Client: The target is the UPF0102 protein DCF89_09415 from Flavobacteriales: MTRKSAHIAIGRKGEIIALEHLRRQGHEILTTNWRHGKGELDIVSTMDQFIIITEVKTRSDSKYGEPHEDVDNRKQELLEETAEAYVNENCIDLELRFDIISITLQPQLLIDHIEDAF

The starting nanobody, numbered sequentially, is: EVQLVESGGGQVETGGSLRLSCQASGSISSIYPTAWFRQRPGKEREFVATIKNKDDRTTYGSSVKGRFTISRDNAKSTVYLQMNSLKPEDTAVYYCYAYYSGGDSWGQGTQVTVSS

Predicted starting complex, target first:
């Protein structure tokens, strides 16, 4: 097992925690890690007449993210395009909502959920 | 890397007002979602407010809706939380959060204490 395997395990642990959180909030999980073209949707769920796309950010401790990137708009645009593809492929006529769940594992588990983030 | 610096916390009487500021530094421009969270004594951290990065649409936690207002000044890379009609229950450490394509960042927090 390598450093990549440890990183994948942290990300998967975060996804499981986020799924449990969403279910406790009343979401029905439709799919996870759904891919289309260059895009990926971490968690797709439904609640209250919405299709909700949740981005999961997991960190092993309270440290901050990677160096600056000038492409925040590209990430958001890609997610929006991928979500549109999902609803089109599944013939869904519900409004899209985008959420963020931030998970910090150490020193203790913190779950921070931002509804309708973008 | 993006660093967030909160300011504006302090002590205020019930019914009073405070304005918190969160200034982003580093190479991120003003295009990112920004949110406020708080942790009340003995409670888990909870969502307070967010403002969207492409427009100025805002969302609030139920306990603060109608009393708190989040706003943004893109020229200063700063997000504000105007807190009005403060109650003792609003006593908490308030945290700023930013999401961007390379990751996310949390501030260190600023203490707000609302006295009777």
């Amino acid at each position: 097992m390598t450093r990549k395997s440890a990183h994948i395990a942290i990300g998967r642990k975060g996804e499981i925690i986020a799924l449990e959180h969403l279910r406790r909030q009343g979401h029905e999980i439709l799919t996870t890690n759904w891919r289309h073209g260059k895009g990926e949707l971490d968690i797709v769920s439904t609640m209250d007449q919405f299709i909700i796309i949740t981005e999961v950010k997991t960190r092993s401790d309270s440290k901050y993210g990677e160096p600056h990137e000038d492409v925040d708009n590209r990430k958001q645009e890609l997610l929006e395009e991928t979500a549109e593809a999902y609803v089109n492929e599944n013939c869904i006529d519900l409004e899209l909502r985008f959420d963020i769940i931030s998970i910090t594992l150490q020193p203790q588990l913190l779950i921070d959920h931002i509804e309708d983030a973008f | 890397e993006v660093q967030l610096v909160e300011s504006g916390g302090g002590q205020v009487e019930t019914g009073g007002s405070l304005r918190l500021s969160c200034q982003a530094s580093g190479s991120i421009s003003s295009i990112y979602p920004t949110a406020w969270f708080r942790q009340r004594p003995g409670k888990e951290r909870e969502f307070v407010a967010t403002i969207k990065n492409k427009d100025d649409r805002t969302t609030y936690g139920s306990s603060v809706k109608g009393r708190f207002t989040i706003s943004r000044d893109n020229a200063k890379s700063t997000v504000y939380l105007q807190m009005n009609s403060l109650k003792p229950e609003d006593t908490a450490v308030y945290y700023c959060y930013a999401y961007y394509s390379g990751g996310d960042s949390w501030g260190q927090g600023t203490q707000v204490t609302v006295s009777s």

Consultant: Every structure and effect on binding here comes from computation, not experiment.

Client: The first trial puts phenylalanine in place of the binder's Tyr100, in CDR3. What happens?

Consultant: It is predicted to be beneficial. Tyrosine only grazes target Asp72, and phenylalanine only grazes target Lys57, but the neighboring binder Tyr99 gains contact with target Phe118. Removing the hydroxyl may let the loop settle better. This becomes the template, the design that further mutations build on.

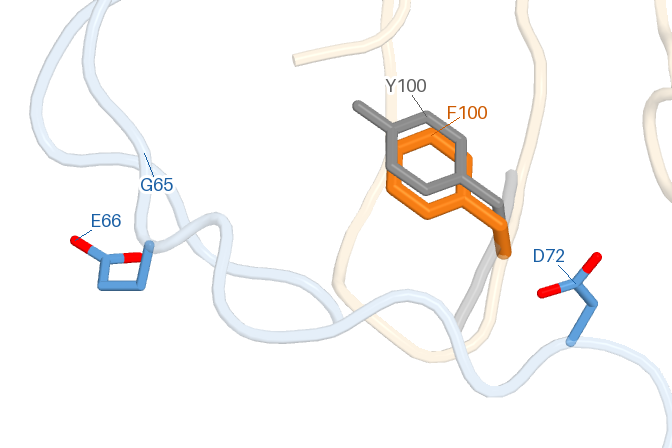
Phenylalanine (orange) in place of Tyr100 (gray), with target Gly65, Glu66 and Asp72 (blue). In every panel, a dashed line is a polar contact in that particular model; the description keeps to bonds found in a majority of the models.

Client: What about arginine in place of Ile28 in CDR1, with lysine in place of Thr50 in CDR2?

Consultant: The predicted effect is strongly negative. Ile28 has no stable target contact, while Thr50 rests against target Ile114. The variant has no reliable binding geometry. A charge beside that hydrophobic residue could be costly, but the mutations aren't tested separately.

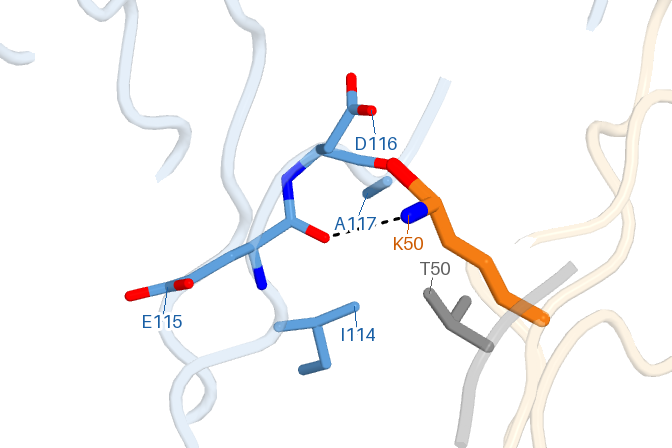
Lysine in place of Thr50, with target Ile114, Glu115, Asp116 and Ala117.

Client: And phenylalanine in place of Tyr32, in CDR1?

Consultant: That is predicted to be highly beneficial. Tyrosine touches target Asp72, whereas phenylalanine lies along Val71, Asp72 and Asn73. Binder Val2 also reaches target Val71, and binder Ile31 gains a backbone hydrogen bond to target Asn73. A ring without a hydroxyl to solvate probably nestles more easily against this loop. The template takes it on.

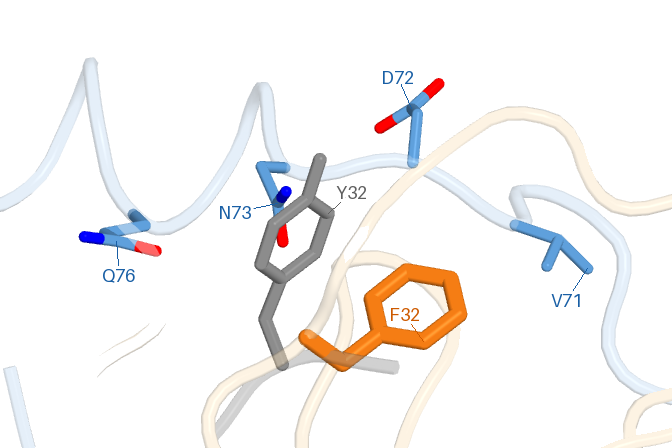
Phenylalanine in place of Tyr32, with target Val71, Asp72, Asn73 and Gln76.

Client: Suppose CDR3 has asparagine in place of both Tyr99 and Asp104?

Consultant: The pair is predicted to be severely deleterious. In the template, Tyr99 sits against target Glu55, Lys57, Ile100 and Phe118, and Asp104 forms a salt bridge with target Arg59. A large ring and a charge disappear together, and the variant cannot be placed dependably on the target.

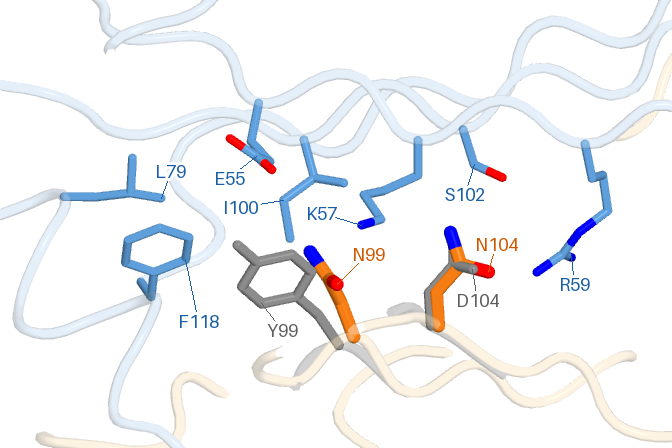
Asparagine in place of Tyr99 and Asp104, overlaid on the earlier pose, with target Lys57, Arg59, Ile100 and Phe118.

Client: How about glutamate in place of Asp104?

Consultant: It is predicted to be neutral. The longer side chain still touches target Lys57, but the salt bridge to Arg59 and a backbone hydrogen bond to His68 give way to a hydrogen bond with target Ser102. That bridge seems replaceable. The template keeps aspartate.

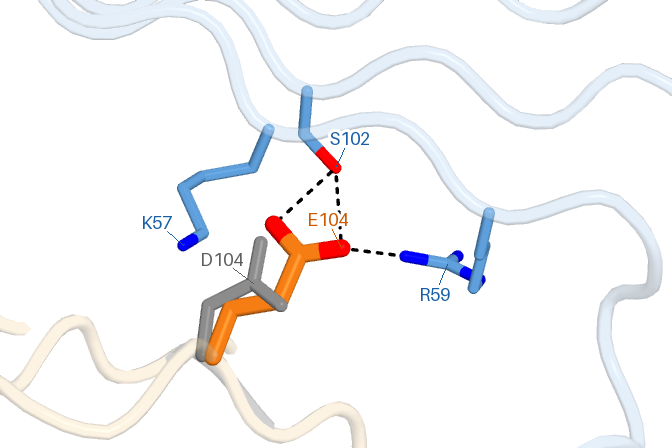
Glutamate in place of Asp104, with target Lys57, Arg59 and Ser102.

Client: What of phenylalanine in place of Lys52 in CDR2, plus histidine in place of Tyr97 in CDR3?

Consultant: Their predicted effect is sharply negative. Lys52 pairs with target Asp116 and leans on Phe118, while Tyr97 covers target Ile100, Ser102 and Ile114. No trustworthy complex emerges. Losing the charge pair or shrinking the ring could each be responsible.

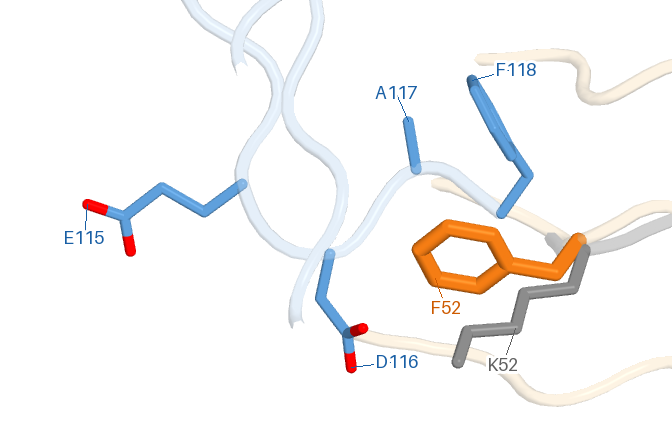
Phenylalanine in place of Lys52, overlaid on the earlier pose, with target Glu115, Asp116, Ala117 and Phe118.

Client: Next, threonine in place of Ser30 in CDR1, with asparagine in place of Thr50?

Consultant: Together they are predicted to be beneficial. Ser30 only brushes the target's Val71 to Asn73 stretch, whereas threonine settles against Asp72. Asn50 keeps the contact with target Ile114 and adds a hydrogen bond to the backbone of Ala117, which its longer reach may allow. Binder Phe32 loses touch with target Asn73. This trial can't divide the credit, and both mutations enter the template.

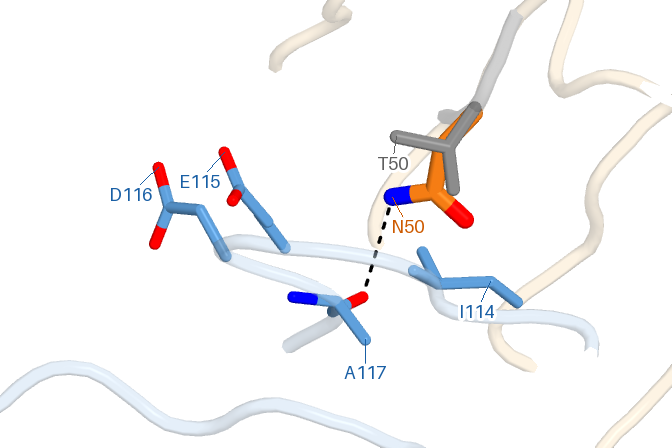
Asparagine in place of Thr50, with target Ile114, Glu115, Asp116 and Ala117.

Client: And asparagine in place of Phe32, with glutamine in place of Tyr97?

Consultant: The predicted effect is heavily negative. Phe32 lies against target Val71 and Asp72, and Tyr97 against the strand residues Ile100, Ser102 and Ile114. Polar amides are probably poor substitutes for rings on these partly hydrophobic surfaces, though the variant's placement is too uncertain to show new contacts.

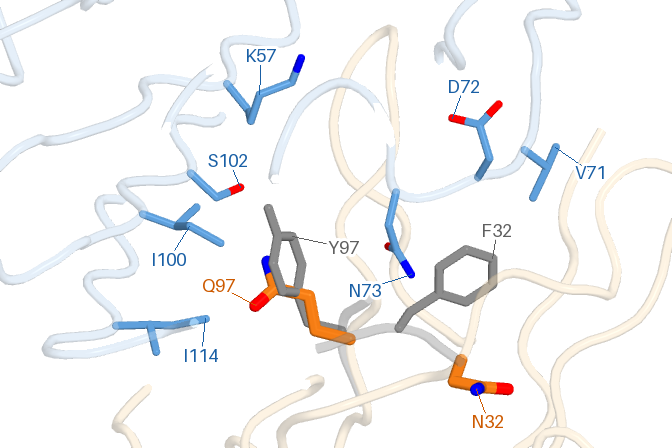
Asparagine in place of Phe32 and glutamine in place of Tyr97, overlaid on the earlier pose, with target Val71, Asp72, Ile100 and Ile114.

Client: What does tryptophan in place of Phe100 do?

Consultant: It is predicted to be deleterious. Phenylalanine by now just skims target Val71 and Asp72. Tryptophan presses against His68 and Val71, and its backbone hydrogen-bonds to target Lys57. However, binder Val2, Thr30 and Ile31 lose their respective contacts with target Val71, Asp72 and Asn73. The bulkier ring may disturb that grip on the target loop.

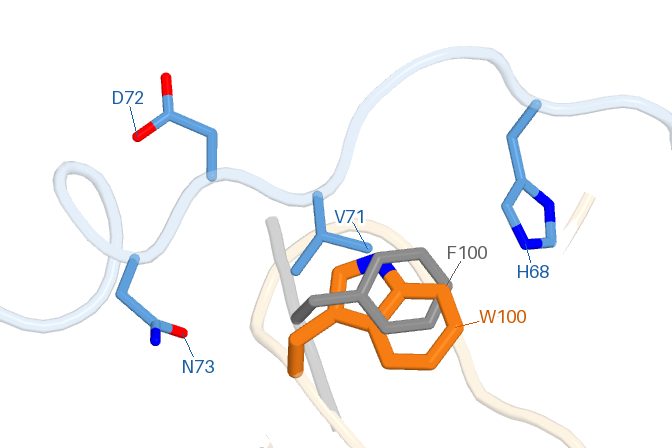
Tryptophan in place of Phe100, with target His68, Val71, Asp72 and Asn73.

Client: Now arginine in place of Lys54 in CDR2, with asparagine in place of Tyr97?

Consultant: A large negative effect is predicted. Lys54 forms a salt bridge with Glu80 on a target helix, which arginine could in principle keep, but the variant finds no convincing pose. Suspicion falls on losing Tyr97's cover of target Ile100 and Ile114, although that mutation isn't isolated.

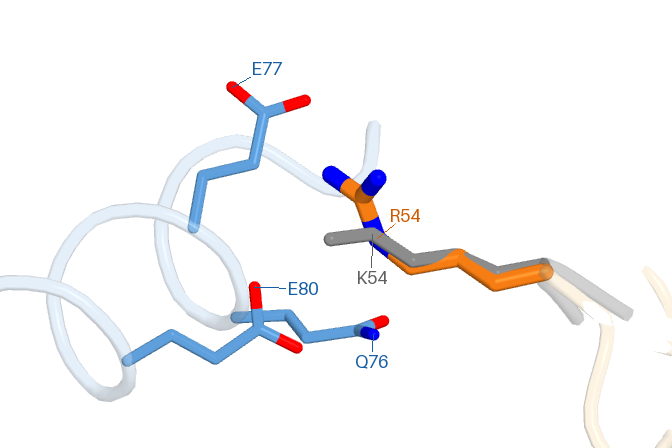
Arginine in place of Lys54, overlaid on the earlier pose, with target Gln76, Glu77 and Glu80.

Client: What about glycine in place of Asp56, in CDR2?

Consultant: That is predicted to be deleterious. Neither residue makes lasting contact with the target, yet the binder shifts, and its Val2, Thr30 and Ile31 contacts with the target loop disappear. Local contacts don't explain this, though glycine might loosen CDR2.

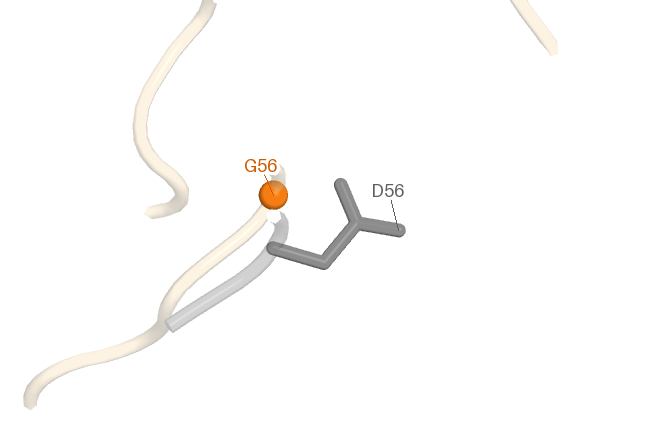
Glycine in place of Asp56, with no target residue close enough to draw.

Client: And threonine in place of Asn50, together with arginine in place of Lys52?

Consultant: The predicted effect is strongly negative. Arginine preserves the salt bridge to target Asp116 and the contact with Phe118. Threonine still touches target Ile114 but lacks the hydrogen bond to Ala117. Farther away, binder Ile31 and Ser101 lose backbone hydrogen bonds to target Asn73 and Asp72. This trial alone can't assign the blame.

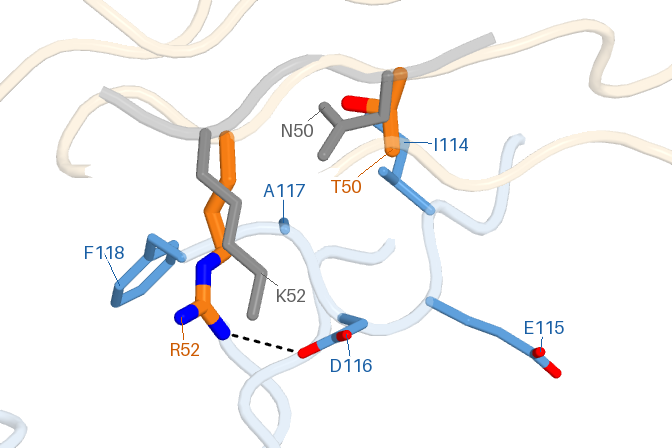
Threonine in place of Asn50 and arginine in place of Lys52, with target Ile114, Asp116, Ala117 and Phe118.

Client: How does proline in place of Phe32 fare, with isoleucine in place of Ser101 in CDR3?

Consultant: The combination is predicted to be very deleterious. Proline keeps contact with target Val71 but not Asp72. Ser101 hydrogen-bonds to target Asp72 and the backbone of Arg74 and Lys75. Isoleucine, with no hydroxyl, instead lies against target Lys75, Gln76 and Phe118, with a backbone hydrogen bond to Lys57. Both mutations plausibly weaken the hold around Asp72.

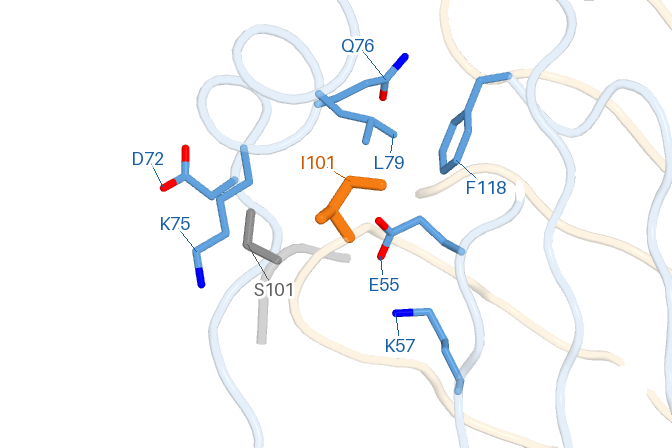
Isoleucine in place of Ser101, with target Lys57, Asp72, Lys75, Gln76 and Phe118.

Client: What about asparagine in place of Tyr99 on its own?

Consultant: Its predicted effect is large and negative. Asparagine hydrogen-bonds to target Lys57 and still touches Ile100, but loses Glu55 and Phe118. The binder moves, giving up CDR1 contacts with the target loop. The ring seems needed to fill this space, and its loss could suffice to explain the earlier pairing with Asn104.

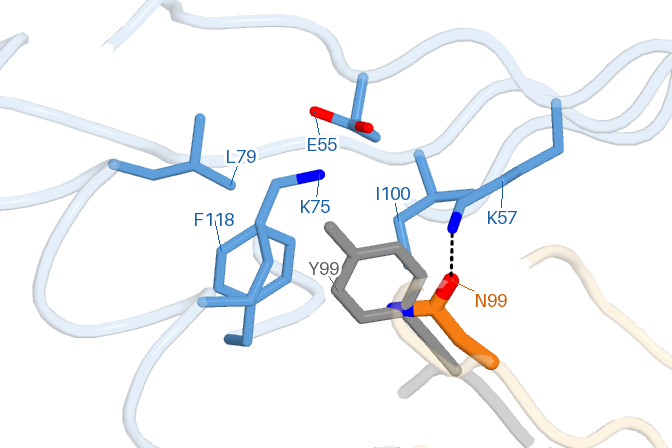
Asparagine in place of Tyr99, with target Glu55, Lys57, Ile100 and Phe118.

Client: And threonine in place of Asn50, alone?

Consultant: It is predicted to be strongly deleterious. Contact with target Ile114 survives, but the hydrogen bond to Ala117 goes, as do the backbone bonds from binder Ile31 and Ser101 to target Asn73 and Asp72. So Asn50 matters in this template, and Arg52 isn't needed to explain the earlier loss. Nothing shows that Thr30 helps by itself.

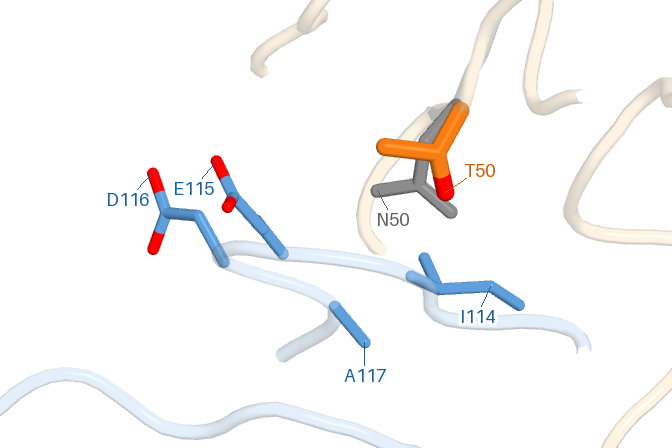
Threonine in place of Asn50, with target Ile114, Glu115, Asp116 and Ala117.

Client: Suppose there is asparagine in place of both Phe100 and Ser101?

Consultant: The predicted effect is negative. Asn100 trades light contacts for a hydrogen bond to target His68. Asn101 bonds to the backbone of target Lys75 but loses serine's bonds to Asp72 and Arg74, and binder Gly102 loses its backbone pairing with target Asp70. Serine's compactness may suit this spot, though either mutation could contribute.

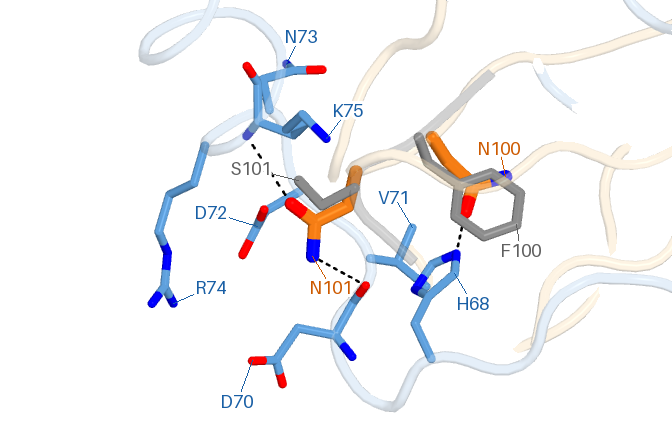
Asparagine in place of Phe100 and Ser101, with target His68, Asp70, Asp72, Arg74 and Lys75.

Client: What about tryptophan in place of Asn50?

Consultant: That is predicted to be severely deleterious. Tryptophan keeps a hydrogen bond to the backbone of target Ala117 and touches Ile100, Ile114 and Ala117. Yet binder Pro33 loses target Phe118, and binder Val2 and Ile31 lose Val71 and Asn73. The hydrogen bond alone is apparently insufficient, and the side chain probably must also be small enough to leave CDR1 seated.

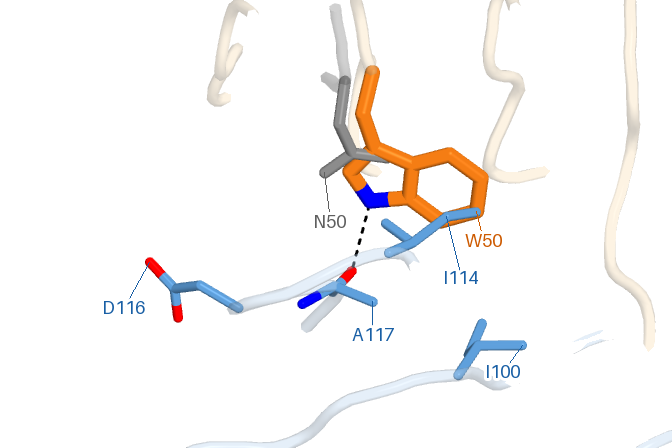
Tryptophan in place of Asn50, with target Ile100, Ile114, Asp116 and Ala117.

Client: Which design comes out best overall?

Consultant: The template carrying Thr30, Phe32, Asn50 and Phe100, which has a confidently modelled interface and is predicted to bind far better than the start: EVQLVESGGGQVETGGSLRLSCQASGSISTIFPTAWFRQRPGKEREFVANIKNKDDRTTYGSSVKGRFTISRDNAKSTVYLQMNSLKPEDTAVYYCYAYFSGGDSWGQGTQVTVSS

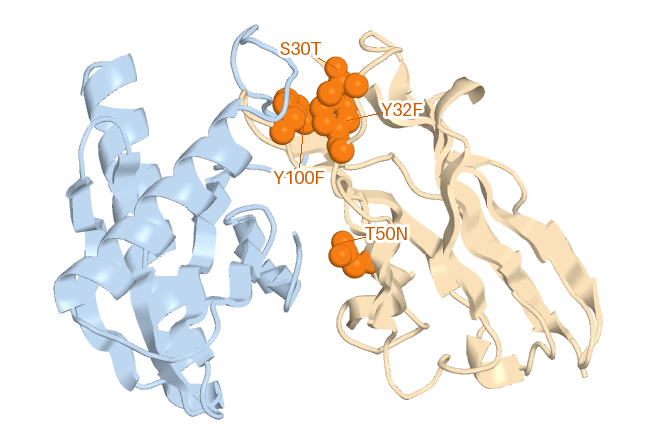
The final complex, with the target pale blue, the binder pale orange and the mutated side chains as orange spheres.

Client: So what does this target want from a binder?

Consultant: The predictions favor gripping the target's Asp70 to Asn73 loop while covering its strands around Ile100 and Ile114. At the loop, they favor phenylalanine at binder position 32 and, less directly, at 100, with a small hydrogen-bonding serine at 101. Over the strands, they favor aromatic Tyr99 and probably Tyr97, plus a compact asparagine at 50 that reaches the backbone of target Ala117.

Binder Arg45, Lys52 and Lys54 complement target Asp112, Asp116 and Glu80, though none is tested alone, and either acid serves at binder position 104. The predictions disfavor tryptophan at binder positions 50 and 100, threonine at 50, glycine at 56 and small polar replacements for the central rings. New local contacts repeatedly fail to pay off when the hold on the target loop slips.